Designing a minibinder against a betaproteobacterial thioredoxin

How can a helical protein grip a surface that combines an exposed tryptophan, glycine-containing loops and many acidic side chains? Nonpolar groups there need cover, while charged and backbone groups need partners to replace the water they lose. This is the problem that a site on thioredoxin from Betaproteobacteria poses to a 94-residue minibinder.

Target sequence: MSISPQLSPTQPAIQGVVACLCAGWCTTCEAFRPAFAALAQAHPEWRFVWVDIEDHADALETAPGGAPDIDNFPTLLLSQPGGQGFWGTILPQAPLVERLLRQGEQGRLPRLTQAGLAEVVTALAESPDCQP

Starting binder: SEEEERLLREFDEFLERAAREIVEAAREIRERQGEEAERKFLRWMFRKYRRSEDFRELFERMQRHSGLSASELVDELVEYYDRNRERYVRLLRQ

Co-folded model of the target and the binder:
Amino acid sequence: MSISPQLSPTQPAIQGVVACLCAGWCTTCEAFRPAFAALAQAHPEWRFVWVDIEDHADALETAPGGAPDIDNFPTLLLSQPGGQGFWGTILPQAPLVERLLRQGEQGRLPRLTQAGLAEVVTALAESPDCQP
Amino acid sequence: SEEEERLLREFDEFLERAAREIVEAAREIRERQGEEAERKFLRWMFRKYRRSEDFRELFERMQRHSGLSASELVDELVEYYDRNRERYVRLLRQ
Repeated sequence: MSISPQLSPTQPAIQGVVACLCAGWCTTCEAFRPAFAALAQAHPEWRFVWVDIEDHADALETAPGGAPDIDNFPTLLLSQPGGQGFWGTILPQAPLVERLLRQGEQGRLPRLTQAGLAEVVTALAESPDCQP
Repeated sequence: SEEEERLLREFDEFLERAAREIVEAAREIRERQGEEAERKFLRWMFRKYRRSEDFRELFERMQRHSGLSASELVDELVEYYDRNRERYVRLLRQ
């Protein structure tokens, strides 16, 4: 008898990366994080990343053009291997994130212009404090 | 210097009239999460406002006077805020 197979950290996320960029002082972000974590468990075909923009400021500065200007939280980044994605402020609601995931799965997301930022954020997926 | 003092008076006026919400939010964040969280909020807020019409011209003049980079000036303004925080918080009660 076995407990469910663990999700392997070495298996690639077929669809891409979805990252929530937030700040630790932002109470809206902290309230949203549990829902974001639940989405991660429900959608293993995506790699979910949680990025505190102050804690990871040095890494974000390595993106072409420097760290992004984020005026509102949460800000969501989706990045797919073919160069499609999404960048923008969202309402902190799981169904809105799921709609974007479905659009990506259907090939309906536009080209992402923030490819360099997406590479930095994808690398942050390896950090223990960036887990959803 | 007289120019520095004038620029800092304009910054004080910005905080007292145009950005009372910054002072109130900073106070609440400090109470809830401590000094480090407050400083992070202020850095983000001043970086945001330096791009706005309300603060951009003052920030540029402060940069020219000081010779500091934008990041260095934001850090200096956070330190200046910290030294003057009780005065700003007192003004919220008026």

All structures and outcomes here are computed, and none is measured in an assay. Each candidate carries substitutions in the binder and is compared with the working design, the best so far.

Initially, binder Ile29, Arg32, Gln33, Phe41 and Trp44 gather around target Trp25. Binder Lys40, Lys48 and Arg51 meet target Asp55, Asp69 and Asp71.

1. What happens with Phe41 to Tyr and Arg47 to Met? Prediction: The pair is harmful. In the binder's second helix, Tyr41 rests against target Trp25 as Phe did, and position 47 has no stable contact either way. Binder Trp44, Lys48 and Arg51 lose packing against target Asp69 or Asp71, possibly reflecting a shifted fit.

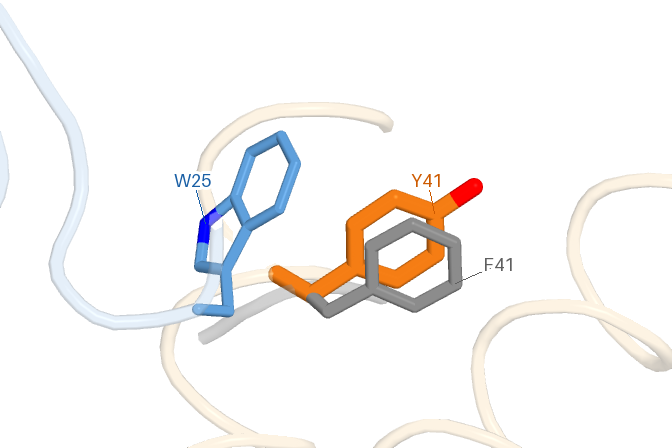
Phe41 to Tyr beside target Trp25, with the old side chain gray, the new one orange and target residues blue. Throughout, dashed lines are the polar contacts of just the one model drawn; the text follows the consensus of the predictions, so the two can differ.

2. How do Ile29 to Leu and Arg51 to Met fare? Prediction: They are very damaging, leaving no reliable binding pose. Ile29, in the first helix, lies against target Trp25, and Arg51 pairs with target Asp69 and Asp71. Neutral Met cannot form those salt bridges, though the altered branching at 29 may also matter.

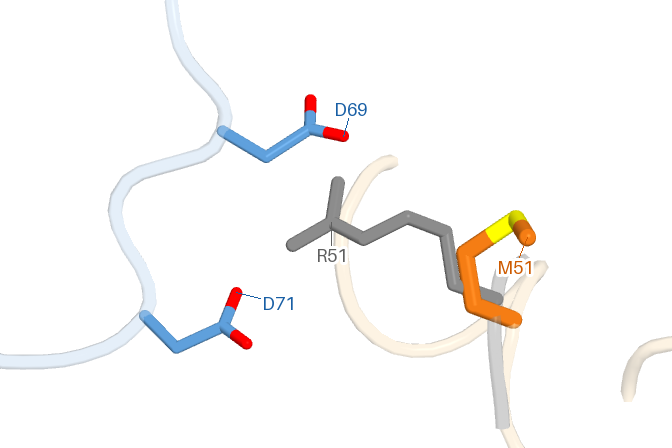
Arg51 to Met near target Asp69 and Asp71, overlaid on the earlier pose.

3. What about Arg32 to Gln with Phe41 to Tyr? Prediction: The effect is strongly negative, and the binder cannot be placed confidently. Arg32 hydrogen-bonds to the backbone of target Trp25 and touches target Thr27. Since candidate 1 retains a pose with Tyr41, the shorter reach of Gln32 is a suspect.

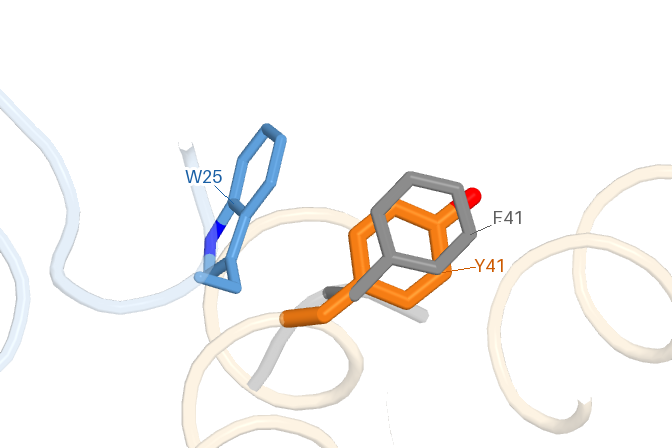
Phe41 to Tyr beside target Trp25.

4. What follows from Gln33 to Tyr, Phe41 to Trp and Trp44 to Lys? Prediction: This candidate badly underperforms in silico, with no dependable pose. All three original residues touch target Trp25. Larger rings at 33 and 41 may crowd it, while Lys44 removes an aromatic surface that also meets target Phe73.

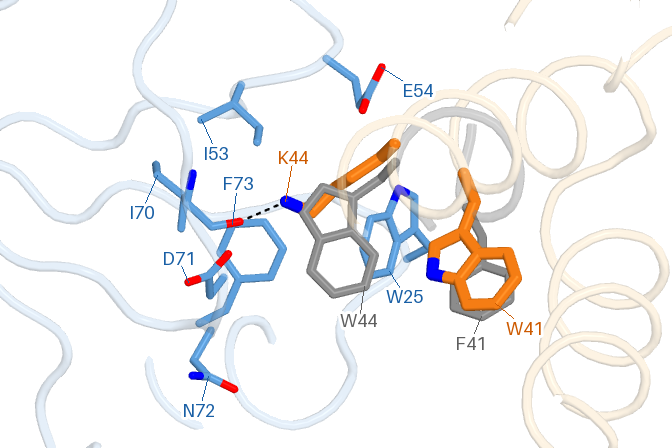
Trp44 to Lys and Phe41 to Trp, with target residues including Trp25, Ile70 and Phe73.

5. How does the binder take Ile29 to Glu, Arg47 to Lys and Arg51 to Tyr? Prediction: They are highly harmful, and the docking becomes uncertain. Arg47 has no regular partner, so the likelier causes are a charge replacing nonpolar contact with target Trp25 and the loss of Arg51's salt bridges.

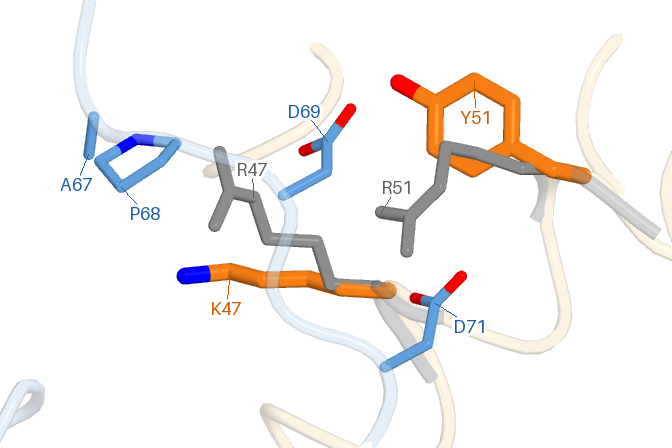
Arg51 to Tyr and Arg47 to Lys near target Asp69 and Asp71, overlaid on the earlier pose.

6. What comes of Gln33 to Arg, Lys40 to Tyr and Arg43 to Glu? Prediction: The set is severely damaging, and no convincing pose emerges. Gln33 hydrogen-bonds to target Gly24's backbone, Lys40 pairs with target Asp55, and Arg43 grazes target Glu54. Trading two positive charges for a ring and an acid probably suits this acidic patch poorly.

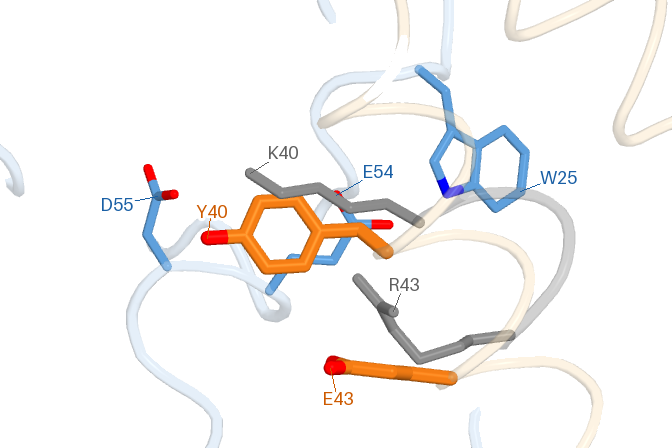
Lys40 to Tyr and Arg43 to Glu, with target Trp25, Glu54 and Asp55.

7. What do Ala18 to Asn, Ala37 to Met and Trp44 to Tyr do? Prediction: Together they are advantageous and enter the working design. Ala37 only brushes target Trp25, whereas the longer Met covers both it and target Gly24. Tyr44 keeps contact with target Trp25 and Phe73 and the hydrogen bond to Ile70's backbone, exchanging Asp71 for nonpolar Ile53. Asn18 makes no lasting contact. Better nonpolar packing is a plausible, shared explanation.

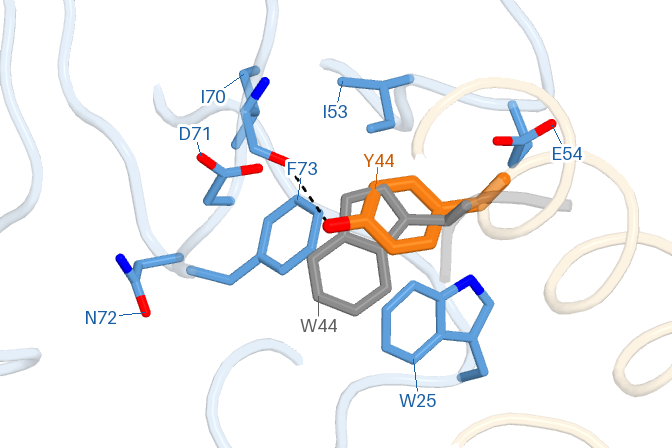
Trp44 to Tyr, with target residues including Trp25, Ile53, Ile70 and Phe73.

8. What is the effect of Arg9 to Glu, Arg27 to Glu and Glu53 to Pro? Prediction: They are harmless but bring no gain, and are dropped. These first-helix and loop positions have no consistent target contact before or after.

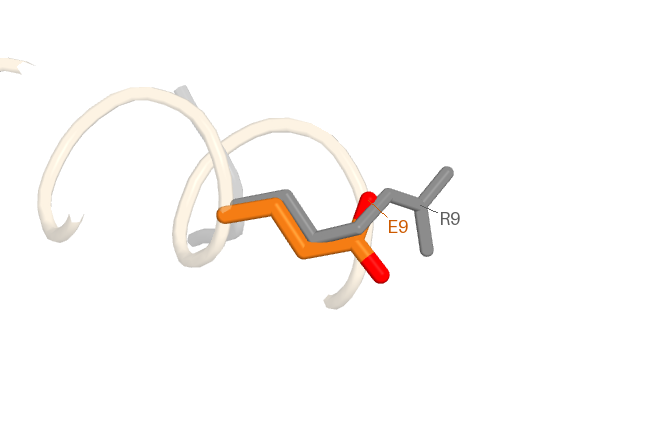
Arg9 to Glu, with no target residue near enough to draw.

9. What about Glu10 to Arg, Arg27 to Glu and Ala70 to Leu? Prediction: They are tolerated, leaving the working design as it is. Only Leu70, in the fourth helix, reaches the target, at Glu61. Binder Ser71 gains a hydrogen bond to target Asp58, but Arg51 loses its salt bridge to target Asp71, so the changes may cancel.

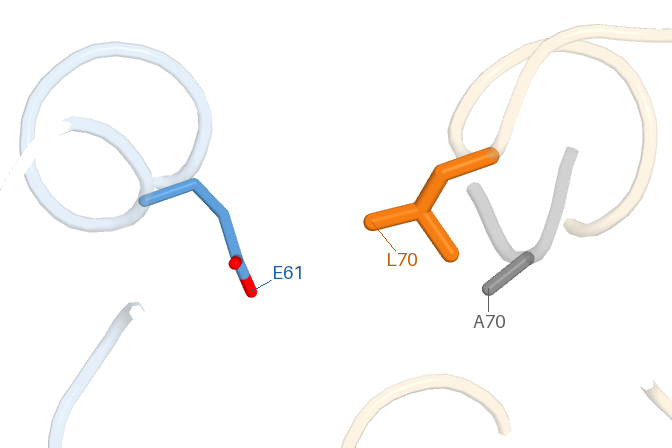
Ala70 to Leu beside target Glu61.

10. How do Arg43 to Lys, Arg47 to Val and Arg51 to Ser fare? Prediction: The result is sharply negative. In the working design, Arg43 and Arg47 pair with target Glu54, and Arg51 with target Asp69 and Asp71. No replacement holds a contact, even the still positive Lys43, suggesting that reach may matter alongside charge.

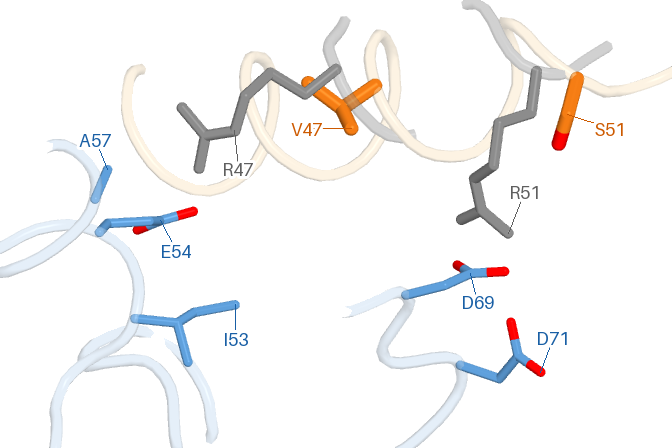
Arg51 to Ser and Arg47 to Val, with target residues including Glu54, Asp69 and Asp71.

11. What happens when Glu53 to Pro accompanies Ala70 to Leu? Prediction: The pair is helpful and is carried forward. Leu70 again lies against target Glu61, beyond Ala's reach, and binder Lys40 gains contact with target Trp25, although Arg51 loses its aspartate partners. Pro53 has no target contact but may stiffen its loop. Both substitutions appear earlier in neutral candidates, so neither earns sole credit.

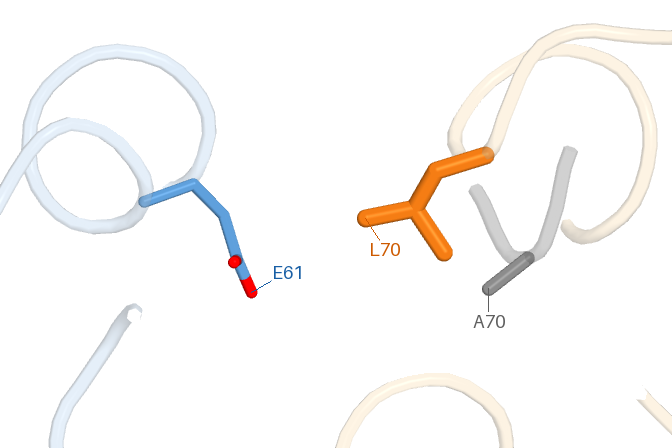
Ala70 to Leu next to target Glu61.

12. What follows from Arg43 to Gln, Arg47 to Tyr and Arg51 to Glu? Prediction: They are very harmful. Salt bridges from all three arginines to target Glu54 or Glu61 disappear, as does binder Arg50's bridge to target Glu61. Only Gln43 still grazes the target, and Glu51 is probably repelled by the acidic surface.

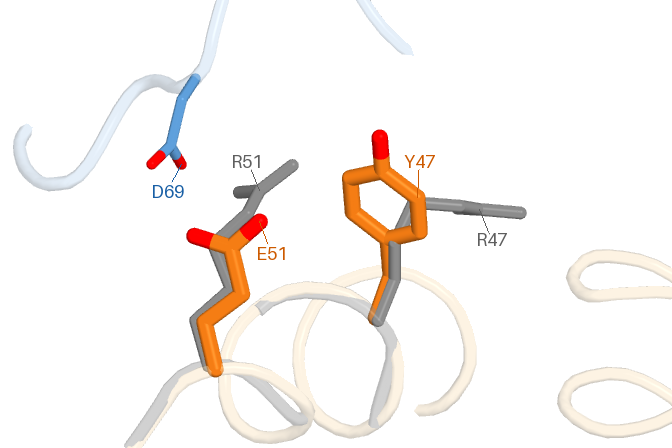
Arg47 to Tyr and Arg51 to Glu near target Asp69, with the old binder overlaid on the new pose.

13. What do Glu10 to Arg, Met45 to Glu and His65 to Glu do? Prediction: This candidate outperforms in silico and becomes the working design. The substituted sites do not explain why: 10 and 65 lack contacts, and Glu45 brings a like charge near target Asp71. The gain may be indirect, as binder Tyr44 and Lys48 add hydrogen bonds to the target backbone at Pro68 and Ile70, and Arg47 pairs with target Glu61.

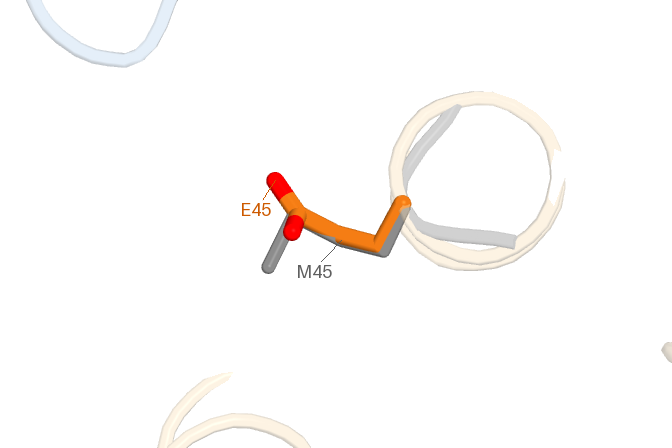
Met45 to Glu, with no target residue close enough to draw.

14. What comes of Arg32 to Asn, Met37 to Ile and Arg50 to Tyr? Prediction: The combination is highly damaging. Asn32 loses target Trp25 and Thr27, and Ile37 keeps Trp25 but loses Gly24. Tyr50 gives up salt bridges to target Glu61 and Asp69 and a hydrogen bond to Ala67's backbone. Both the aromatic and acidic patches appear less well held.

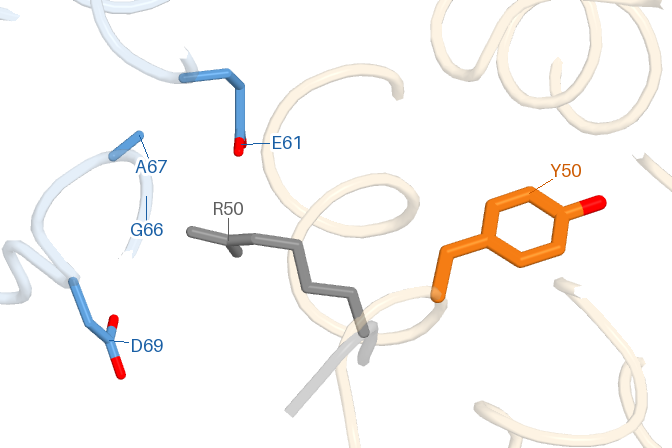
Arg50 to Tyr, with target Glu61, Gly66, Ala67 and Asp69.

15. What about Arg43 to Gln and Leu70 to Ile? Prediction: The effect is strongly negative. Gln43 still touches target Glu54 but cannot form a salt bridge. Ile70, branched nearer the backbone than Leu, loses target Glu61. Binder Lys40 also loses packing, so these modest swaps may unsettle the wider fit.

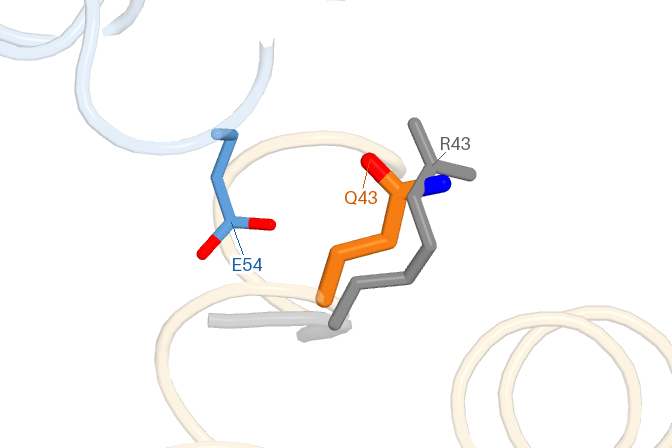
Arg43 to Gln beside target Glu54.

16. How does the binder take Gln33 to Phe, Met37 to Ala and Arg39 to Glu? Prediction: It underperforms heavily in silico, without a trustworthy pose. Phe cannot make Gln33's hydrogen bond to target Gly24, and Ala removes most of Met37's cover over target Trp25. Arg39 has no steady partner to lose.

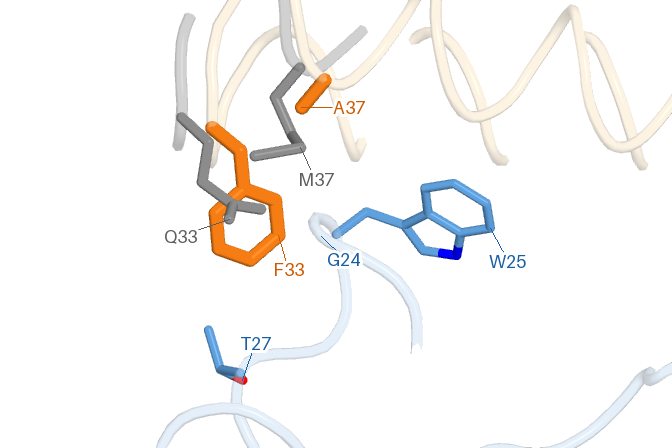
Gln33 to Phe and Met37 to Ala, with target Gly24, Trp25 and Thr27.

17. What is the effect of Arg32 to Tyr, Gln33 to Met and Arg51 to Tyr? Prediction: They are severely harmful. Tyr32 loses contact, and Met33 touches target Trp25 without bonding to Gly24. Tyr51 merely skims the region where Arg bonds to the target backbone at Gly65 and Ala67 and pairs with Asp69. Bulk seems a poor replacement for these polar links.

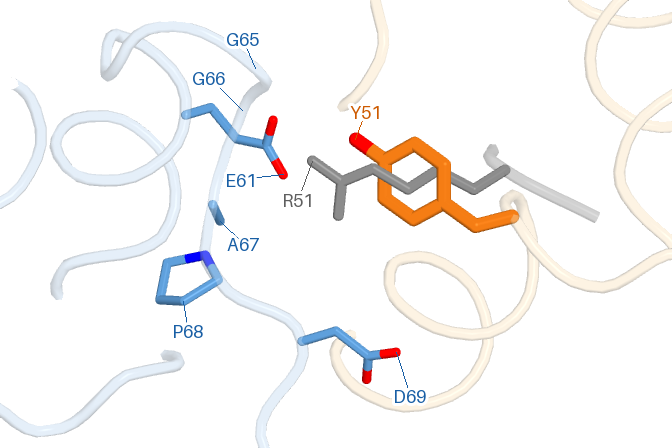
Arg51 to Tyr, with target residues including Gly65, Ala67 and Asp69.

18. What happens with Lys40 to Tyr and Arg51 to Ser? Prediction: The pair is very damaging, and the pose becomes unreliable. Lys40 lies along target Trp25 and pairs with target Asp52 and Asp55, a double role Tyr cannot fill. Ser51 is uncharged and probably too short to replace Arg's links to the target loop.

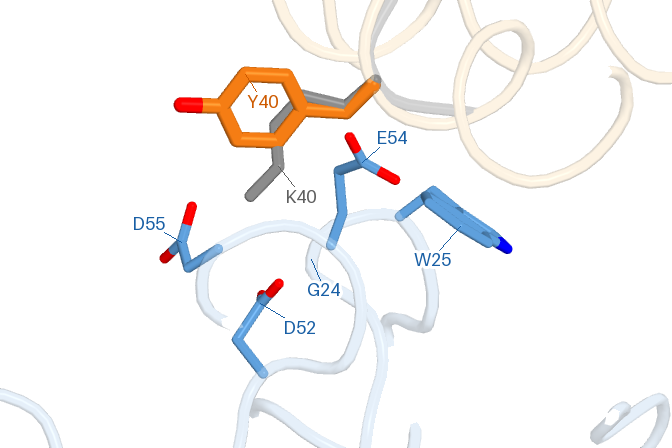
Lys40 to Tyr, with target residues including Trp25, Asp52 and Asp55.

The best design overall is candidate 13, which also carries the substitutions of candidates 7 and 11. It is predicted to be far better than the start, with a confidently modelled interface.

Final binder: SEEEERLLRRFDEFLERNAREIVEAAREIRERQGEEMERKFLRYEFRKYRRSPDFRELFERMQRESGLSLSELVDELVEYYDRNRERYVRLLRQ

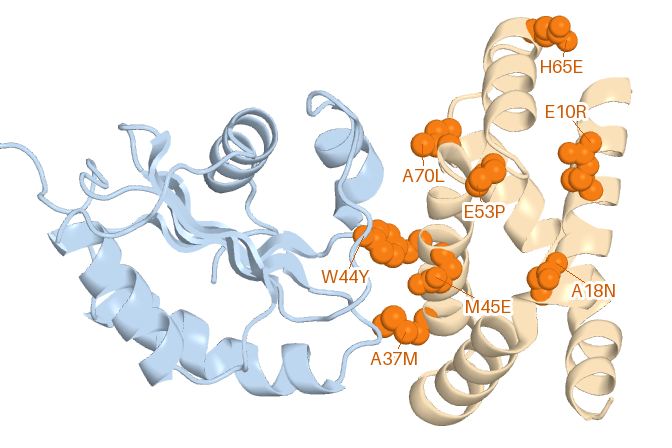
The final complex, with the target pale blue, the binder pale orange and side chains that differ from the start as orange spheres.

What does this target want? The predictions favor enclosing target Trp25 with nonpolar and aromatic side chains: binder Ile29, Met37, Phe41 and Tyr44. Beside them, Arg32 and Gln33 supply hydrogen bonds to the target backbone. Along the second helix, they favor long, positive side chains at binder 40, 43, 47, 48, 50 and 51, facing the target's acids from Asp52 to Asp71. Binder Leu70 and Ser71 extend the interface to target Glu61 and Asp58.

The predictions disfavor neutralizing or reversing those positive charges, putting rings in place of the hydrogen-bond donors at 32 and 33, and stripping nonpolar cover from target Trp25. Because every candidate combines substitutions, these patterns are better supported than any claim about a single residue.